# Antibody mutations against an ArsR-type helix-turn-helix protein

The target, an HTH arsR-type domain-containing protein from the Microgenomates group: MSFFLKILSEENRLRLLKELSKKENCVCDLVKSTKLSQSLISHHIADLKDFGLIKGREVGPRTYYSLTRKGQKVVQILGEVEV

The starting antibody Fv: VH: EVQLLESGGGLVQPGGSLRLSCAASGFTFSDYDMNWVRQAPGKGLEWVSSIDNSGSDTYYADSLKGRFTISRDNSKNTLYLQMNSLRAEDTAVYYCAREGTLAFDIWGQGTLVTVSS VL: QSVLTQPPSASGTPGQRVTISCTGTSSNIGGGGQVSWYQQLPGTAPKLLIYGNNQRASGVPNRFSGSKSGTSASLAISGLRSEDFADYYCGTLDTSSLTDVFGGGTRLEIK

Modelled complex:
């Protein structure tokens, strides 16, 4: 419960998780889709990695982020709560 | 250039043990979650186990009943599968697979494990 | 038995289009599990075709396409060629158990 409450307590983390559930994204993709600043996104990316919800993959000069198994479960739970 | 090469398969009696290895090359092994997938002769694919990039989170198919242990050594670019208490139904080709974005994007050629008396 | 249901076989003639279905449940495809598709040519290891429901893997021709609706997914192959003779598997994460599941496979025959 406290882990779930931490995720829910920050709207921008929820928005990023939802975008990552659609496809892998670099930070540039997330800037375009959320309209959040690069620095704010990078901060939340660090938190989401720390929570074990996302993982990064380097492709040339960019890092693409995707959900881990735990991340996919959290997004599923969030979909159940919101509706 | 990206390659996965399995080894350690062979013939073993029921109740025996084997340890499979998968040597990775051509990519940063420690960035990727890794998986074992098996295929019995003439049958379909069956996922066996997964381990995250750090080695801290492991997942297993329910059918294994705690008989198999996945592990990795990132300093050696090697994935392992310890198989204990082997049964005839464990006879299969065992594939090592790299987990890319939400899928297994690189596969080895497999190693055959035959469990027979 | 496989958690995801695929027809055991499919067939088509060169140049035509075929679809292969993959039916899951609310705990996998219907629960947000993303679908991948694999091709296995005779005597070879599987190869990733589609990930993320509809994204083609590197080097996969655009005549292969994937889709997902509800608890089901579909692989479409247009412009069929003789080299498309293979077994095709769908796969996804079961988000309730955090385990991967595959379909039983579909043997595609050409001609």
């Amino acid at each position: 419960m406290s882990f779930f409450l931490k995720i829910l307590s920050e709207e921008n983390r929820l928005r990023l998780l939802k975008e990552l559930s659609k496809k892998e994204n670099c930070v540039c993709d997330l800037v375009k889709s959320t309209k959040l600043s690069q620095s704010l996104i990078s901060h939340h990316i660090a938190d989401l990695k720390d929570f074990g919800l996302i993982k990064g993959r380097e492709v040339g000069p960019r890092t693409y982020y995707s959900l881990t198994r735990k991340g996919q479960k959290v997004v599923q739970i969030l979909g159940e709560v919101e509706v | 250039e990206v390659q996965l090469l399995e080894s350690g398969g062979g013939l073993v009696q029921p109740g025996g043990s084997l340890r499979l290895s998968c040597a990775a090359s051509g990519f940063t092994f420690s960035d990727y979650d890794m998986n074992w997938v098996r295929q019995a002769p003439g049958k379909g694919l069956e996922w066996v186990s997964s381990i995250d990039n750090s080695g801290s989170d492991t997942y297993y198919a329910d059918s294994l009943k705690g008989r198999f242990t996945i592990s990795r050594d990132n300093s050696k670019n090697t994935l392992y599968l310890q198989m204990n208490s082997l049964r005839a139904e464990d006879t299969a080709v065992y594939y090592c697979a790299r987990e890319g974005t939400l899928a297994f994007d690189i596969w080895g050629q497999g190693t055959l494990v035959t469990v027979s008396s | 038995q496989s958690v995801l249901t695929q027809p055991p076989s499919a067939s088509g003639t060169p140049g035509q289009r075929v679809t292969i279905s993959c039916t899951g449940t609310s705990s996998n495809i219907g629960g947000g599990g993303q679908v991948s598709w694999y091709q296995q040519l005779p005597g070879t290891a599987p190869k990733l075709l589609i990930y993320g429901n509809n994204q083609r893997a590197s080097g996969v021709p655009n005549r292969f396409s994937g889709s997902k609706s509800g608890t089901s997914a579909s692989l479409a192959i247009s412009g069929l060629r003789s080299e498309d003779f293979a077994d095709y598997y769908c796969g996804t994460l079961d988000t309730s158990s955090l385990t991967d599941v595959f379909g039983g496979g579909t043997r595609l025959e050409i001609k």

Residues are numbered sequentially along each chain, not by an antibody scheme. Antibody residues are labelled VH or VL, and all others belong to the target. All structures and changes in binding were computed, and none was checked by experiment.

The site spanned helical residues Leu20 to Lys22, loop residues Lys23 and Glu24, strand residues Lys55, Arg57, Ser66 and Leu67, and a helical face bearing Arg69, Lys70, Gln72, Lys73 and Gln76. It was rich in positive charge, which the starting antibody met with VH Asp33, VH Asp57, VH Glu99 and VL Asp100. Each round was compared with the parent sequence, meaning the best design up to that point.

## Round 1: VL G31L and T99W

VL Gly31 in CDR-L1 grazed Gln76, and VL Thr99 in CDR-L3 grazed Arg69. Replacing them with leucine and tryptophan gave a poorer predicted binder, which could not be placed reliably on the target. Added bulk may have disturbed the loops, but neither mutation could be blamed individually.

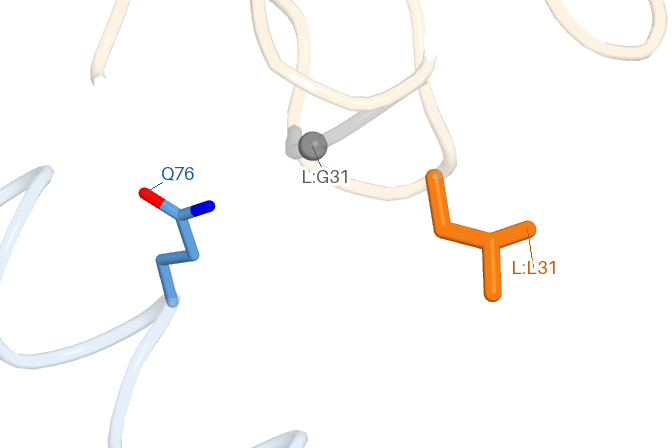
VL G31L near Gln76, overlaid on the parent's pose, with the old side chain gray, the new one orange and target residues blue. In every panel, a dashed line is a polar contact in that particular model; the text counts only contacts that most of the models share.

## Round 2: VL L98V

VL Leu98 in CDR-L3 lay against Lys73 and hydrogen-bonded to Arg69 through its own backbone. Valine was strongly disfavored by the calculation, and no trustworthy pose emerged. Unlike leucine, valine branches right next to the backbone, which may have strained this part of the loop.

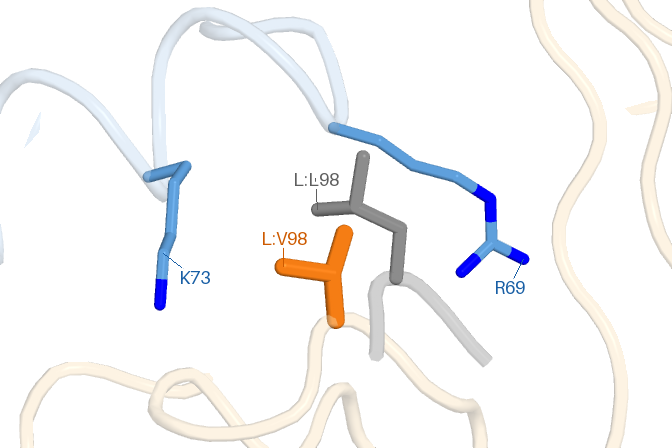
VL L98V with Arg69 and Lys73.

## Round 3: VL D100W

VL Asp100, also in CDR-L3, formed a salt bridge with Arg69. With tryptophan there, predicted affinity fell and the binding geometry became uncertain. A large neutral ring was probably a poor substitute for a carboxylate facing arginine.

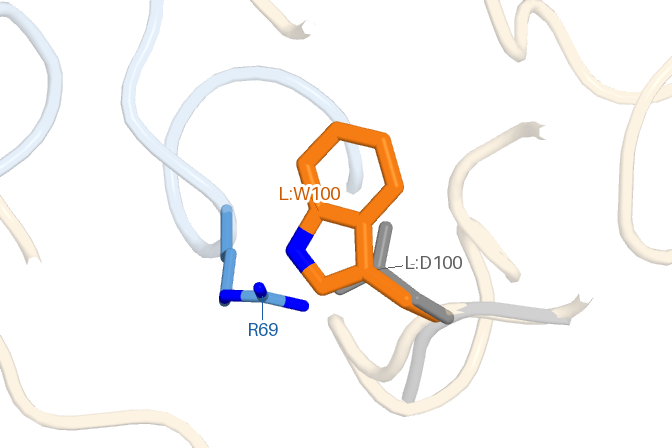
VL D100W beside Arg69, overlaid on the parent's pose.

## Round 4: VH E99W

VH Glu99 in CDR-H3 paired its charge with Lys55 and Arg69. Tryptophan made a far poorer predicted binder, with no dependable model of the complex. Lost charge, crowding or both could have been responsible.

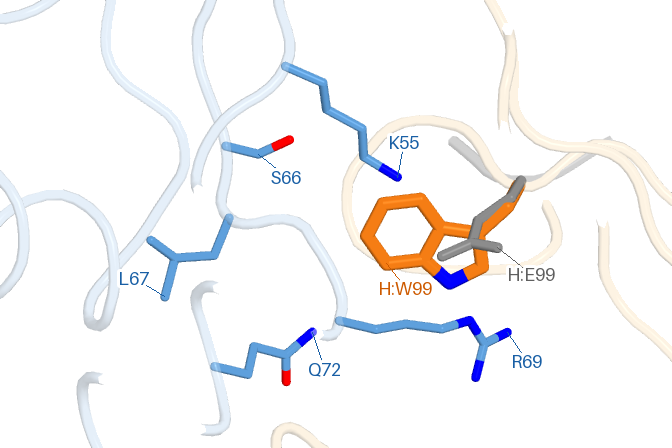
VH E99W overlaid on the parent's pose, among Lys55, Ser66, Leu67, Arg69 and Gln72.

## Round 5: VL S26P

VL Ser26 in CDR-L1 only brushed Gln76. Proline left predicted affinity essentially unchanged, so the parent sequence was kept. The new residue made no persistent contact, suggesting that this peripheral side chain contributed little.

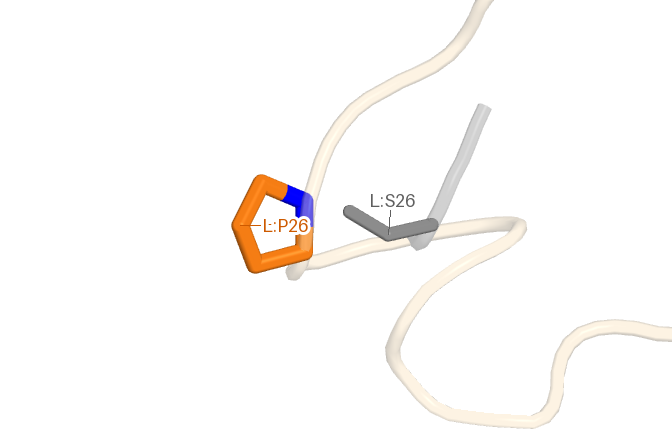
VL S26P, with no target residue close enough to be drawn.

## Round 6: VL S96D

The backbone of VL Ser96 in CDR-L3 hydrogen-bonded to Lys73. The calculation was indifferent to aspartate here, and the mutation was not adopted. It only skimmed Lys73 and Gln76, forming no salt bridge. Simply placing an acid near a lysine was apparently not enough.

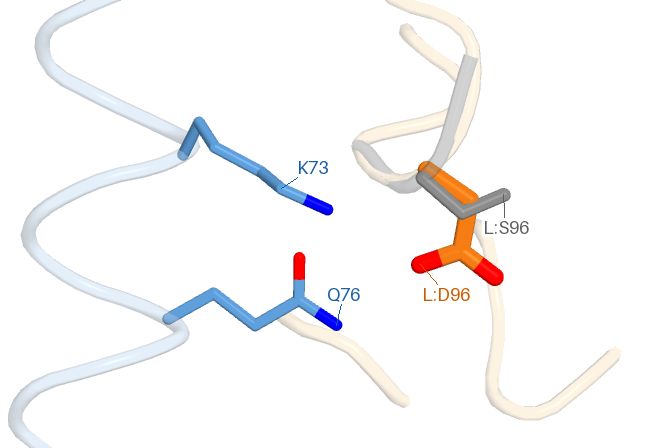
VL S96D with Lys73 and Gln76.

## Round 7: VH T101N and VL L98D

VH Thr101 in CDR-H3 rested on Glu24 and hydrogen-bonded to it, while VL Leu98 contacted Arg69 and Lys73. With asparagine and aspartate in their respective places, predicted affinity rose, and this became the parent sequence.

VH Asn101 stayed against Glu24 without the hydrogen bond. VL Asp98 kept the backbone bond to Arg69 and added a salt bridge with Lys73, and the VL Gly32 backbone bonded to Gln72. Meanwhile, Arg69 lost its bonds to VH Asn35 and VH Glu99, and Gln76 its bond to VL Thr95. The new charge pair was a plausible source of the gain, especially as aspartate avoids valine's branching next to the backbone, but neither mutation was tested alone.

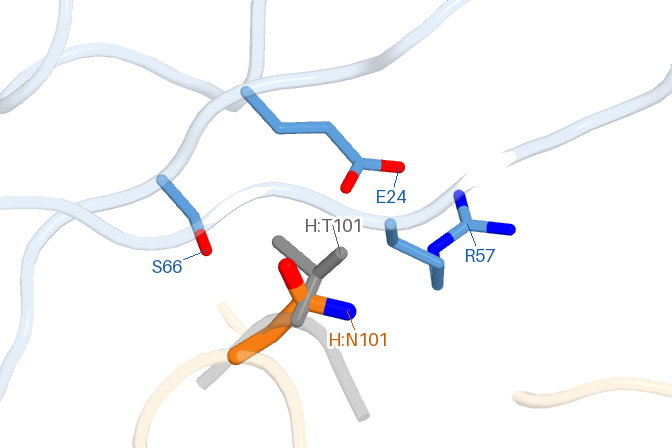
VH T101N with Glu24, Arg57 and Ser66.

## Round 8: VH L102V

VH Leu102 in CDR-H3 packed against Arg69 and Gln72. Shortening it to valine was disfavored by the calculation. Valine reached only Gln72, VL Leu93 slipped off Arg69, and the VL Gly32 bond disappeared. The smaller side chain probably left this space underfilled.

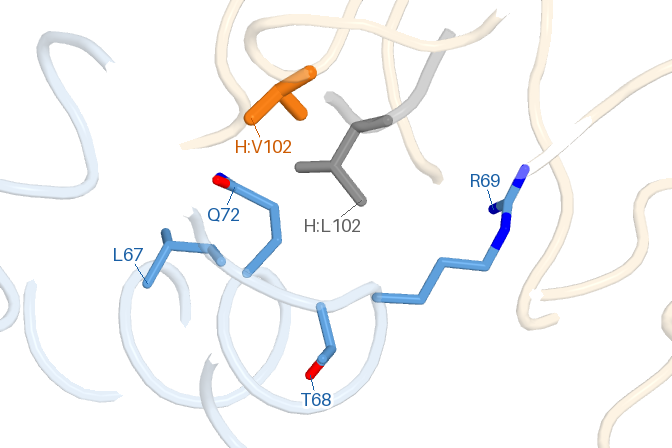
VH L102V with Leu67, Thr68, Arg69 and Gln72.

## Round 9: VL L93H

VL Leu93 in CDR-L3 also leaned on Arg69 and Gln72. The histidine variant was a poorer predicted binder. Its ring made only glancing contact with Arg69 and Gln76, and the VL Gly32 bond was lost, although VH Asn35 and VH Glu99 regained Arg69. Long polar side chains have nonpolar stems, which leucine likely covered better.

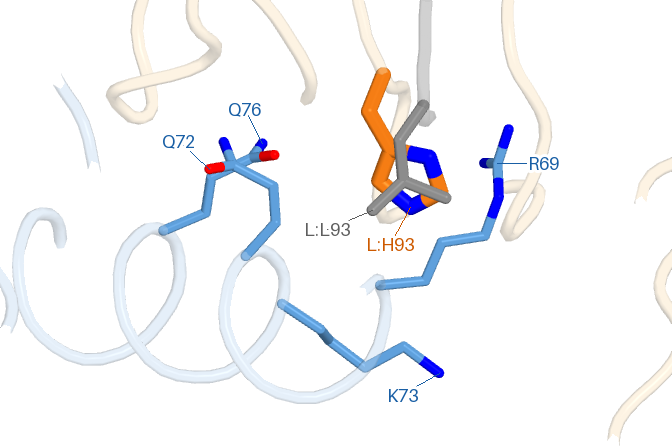
VL L93H with Arg69, Gln72, Lys73 and Gln76.

## Round 10: VH L102P and VL G33V

VH Leu102, against Arg69 and Gln72, became proline, and VL Gly33 in CDR-L1, at the fringe of Gln72 and Gln76, became valine. Predicted affinity fell. Proline made no lasting contact, and valine remained marginal. The VL Ser26 backbone gained a bond to Gln76 as VL Gly32 lost its own to Gln72. Losing the leucine's packing was a likely cause, though the mutations were not separated.

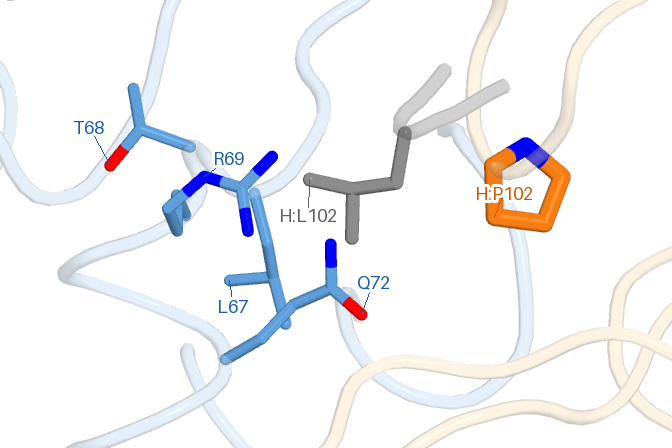
VH L102P with Leu67, Thr68, Arg69 and Gln72.

## Round 11: VH L102Y

VH Leu102, still packed against Arg69 and Gln72, was replaced by tyrosine. The calculation favored this variant, which became the parent sequence.

Tyrosine hydrogen-bonded to the backbones of Leu20 and Leu67 and nestled against Ser21, Lys23, Ser66, Leu67 and Gln72. VL Ser26 and VL Thr95 bonded to Gln76, while the VL Gly32 bond was lost. The ring probably filled space beyond leucine's reach, with its hydroxyl anchoring it to the target's main chain.

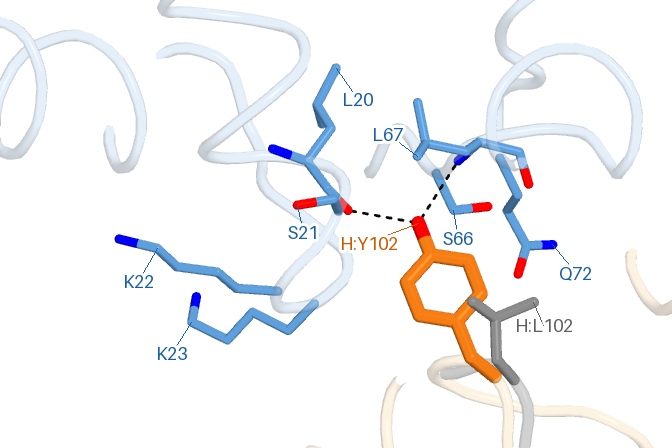
VH L102Y with Leu20, Ser21, Lys22, Lys23, Ser66, Leu67 and Gln72, with the old binder overlaid on the new pose.

## Round 12: VL T95S

VL Thr95 in CDR-L3 touched Lys73 and Gln76 and hydrogen-bonded to the latter. Serine gave a comparable predicted binder and was not carried forward. It stayed against Gln76, bonding through its backbone. VL Leu93 also engaged Gln76 as VL Ser26 let go, and VH Tyr102 packed against Leu20. These exchanges seemed to balance out.

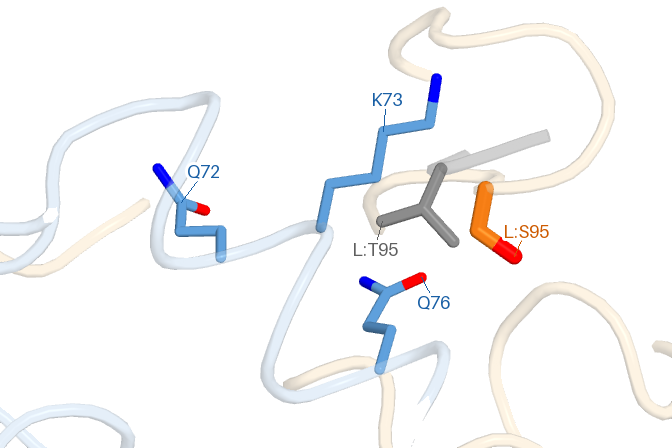
VL T95S with Gln72, Lys73 and Gln76.

## Round 13: VH G100F

VH Gly100 in CDR-H3 had no consistent contact with the target. Phenylalanine raised predicted affinity and was taken into the parent sequence. Its ring lay against Glu24, probably covering surface that glycine had left open. The gain came despite lost hydrogen bonds between VH Tyr32 and Arg57, VL Ser26 and Gln76, and VL Gln34 and the Ser21 backbone.

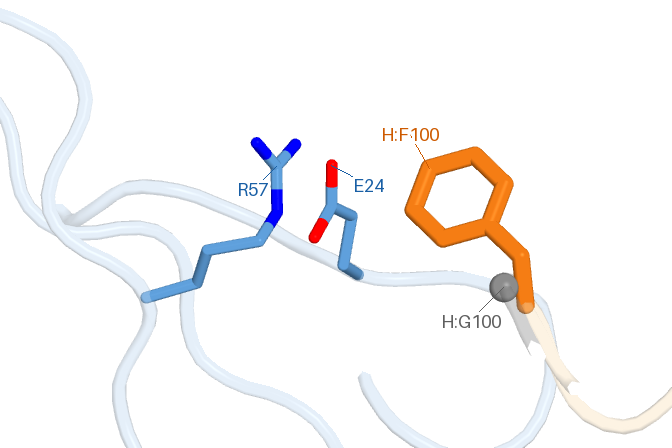
VH G100F with Glu24 and Arg57.

## Round 14: VH D33W

VH Asp33 in CDR-H1 formed a salt bridge with Lys55. On mutation to tryptophan, predicted affinity fell sharply. The ring packed against Lys55 and Arg69, and VH Ser50 gained a hydrogen bond to Arg69. These contacts apparently could not compensate for depriving the lysine of an acidic partner.

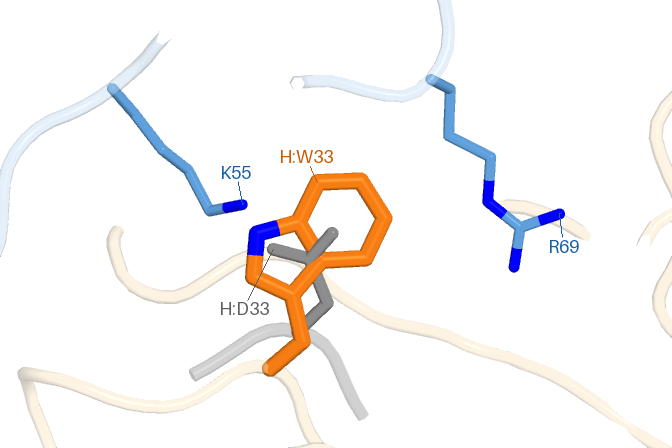
VH D33W with Lys55 and Arg69.

## Round 15: VH F100I

VH Phe100 rested on Glu24. Isoleucine in its place was disfavored by the calculation. It still touched Glu24, while VH Tyr32 gained a hydrogen bond to Arg57 and VL Asp98 a salt bridge with Arg69. The contacts therefore did not explain the decline, though a flat ring may have fitted better than a branched chain.

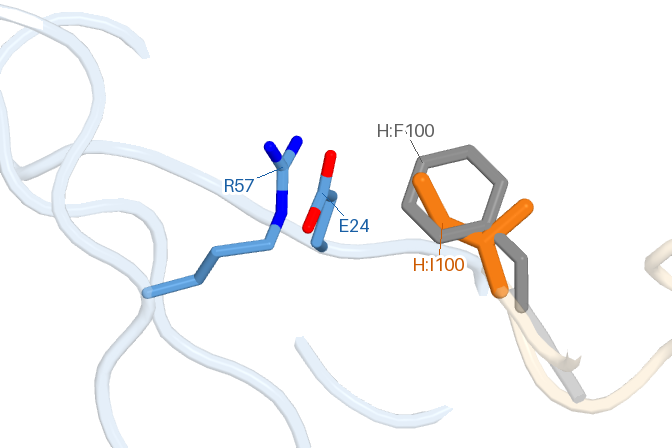
VH F100I with Glu24 and Arg57.

## Round 16: VL G33R and Q34Y

In CDR-L1, VL Gly33 grazed Gln76 and VL Gln34 lay against Ser21. Arginine and tyrosine together made a poorer predicted binder. Yet VL Arg33 bonded to the Gln72 backbone and packed against Gln72 and Gln76, VL Tyr34 covered Ser21 and Lys22, and VL Ser26 bonded to Gln76 again. The contacts offered no explanation. Adding positive charge near a basic surface may have hurt, but this was not tested separately.

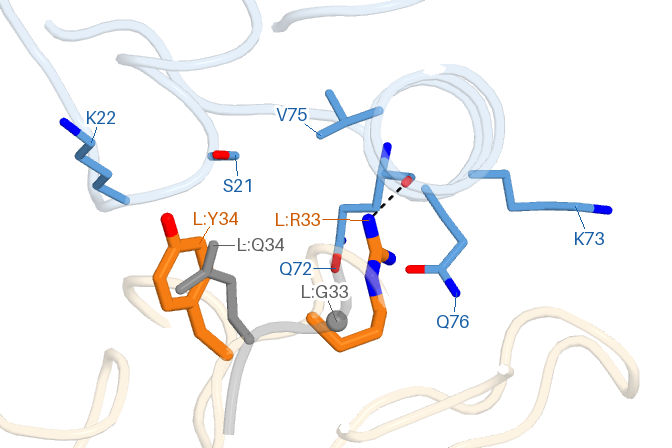
VL G33R and Q34Y with Ser21, Lys22, Gln72, Lys73, Val75 and Gln76.

## Round 17: VH Y102L

VH Tyr102 bonded to the Leu20 and Leu67 backbones and packed against those residues, Ser21 and Gln72. Restoring leucine lowered predicted affinity. Leucine retained only Gln72, VH Asn101 lost its hold on Lys23 and the Glu24 backbone, and VH Asp31 left Arg57. New contacts from VH Phe100 to Arg57, and from VL Gly32 and VL Gln34 to Gln72, did not make up the difference. The reversal supported the idea that tyrosine anchored CDR-H3.

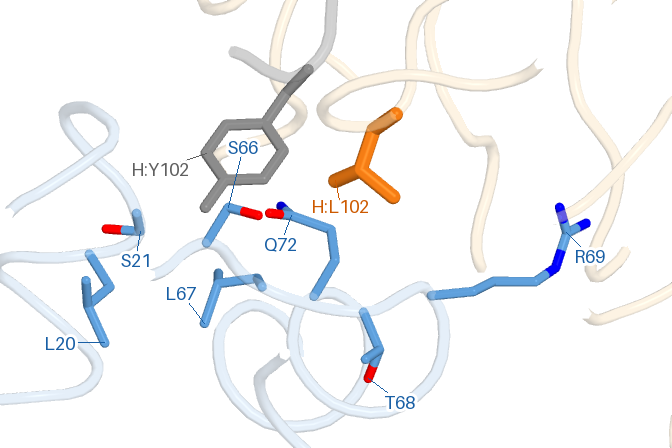
VH Y102L with Leu20, Ser21, Ser66, Leu67, Thr68, Arg69 and Gln72.

## The resulting design and the target's preferences

The best design came from round 13 and carried VH G100F, T101N and L102Y with VL L98D. It was a far better predicted binder than the starting antibody, and its interface was modelled with confidence.

Its sequence: VH: EVQLLESGGGLVQPGGSLRLSCAASGFTFSDYDMNWVRQAPGKGLEWVSSIDNSGSDTYYADSLKGRFTISRDNSKNTLYLQMNSLRAEDTAVYYCAREFNYAFDIWGQGTLVTVSS VL: QSVLTQPPSASGTPGQRVTISCTGTSSNIGGGGQVSWYQQLPGTAPKLLIYGNNQRASGVPNRFSGSKSGTSASLAISGLRSEDFADYYCGTLDTSSDTDVFGGGTRLEIK

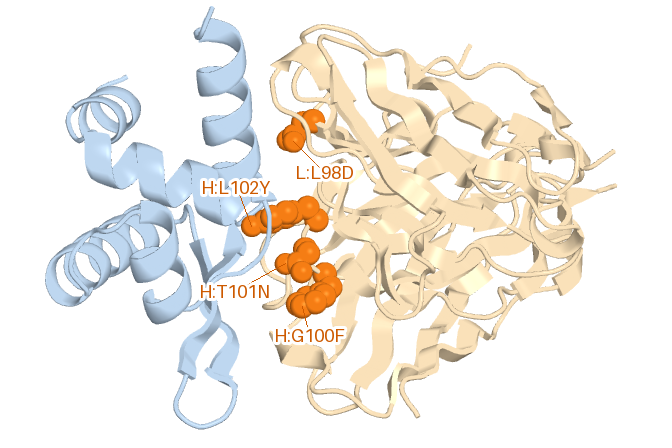
The whole final complex, with the target pale blue, the antibody pale orange and side chains that differ from the start as orange spheres.

The predictions favored aromatic residues in CDR-H3: tyrosine at VH 102, reaching the Leu20 and Leu67 backbones, and phenylalanine at VH 100, against Glu24. Between them, VH Asn101 contacted Lys23 and the Glu24 backbone. Nonpolar contact with Arg69 and Gln72 was best supplied by leucine rather than histidine at VL 93.

The predictions also favored acids paired with the target's basic residues: VH Asp33 with Lys55, VL Asp100 with Arg69, and VL Asp98 with Lys73, although the benefit of VL Asp98 could not be separated from that of VH Asn101. VH Glu99 appeared worth keeping too, even though it was not among the final model's main contacts.

The calculations argued against tryptophan in place of VH Asp33, VH Glu99 or VL Asp100, valine at VL 98, and smaller aliphatic residues in place of the CDR-H3 aromatics. Modest changes at VL 26, 95 and 96 made little difference, and the variants with bulkier residues at VL 31, 33 and 34 were all disfavored. Extra contacts alone did not ensure higher predicted affinity; shape and charge seemed to matter more.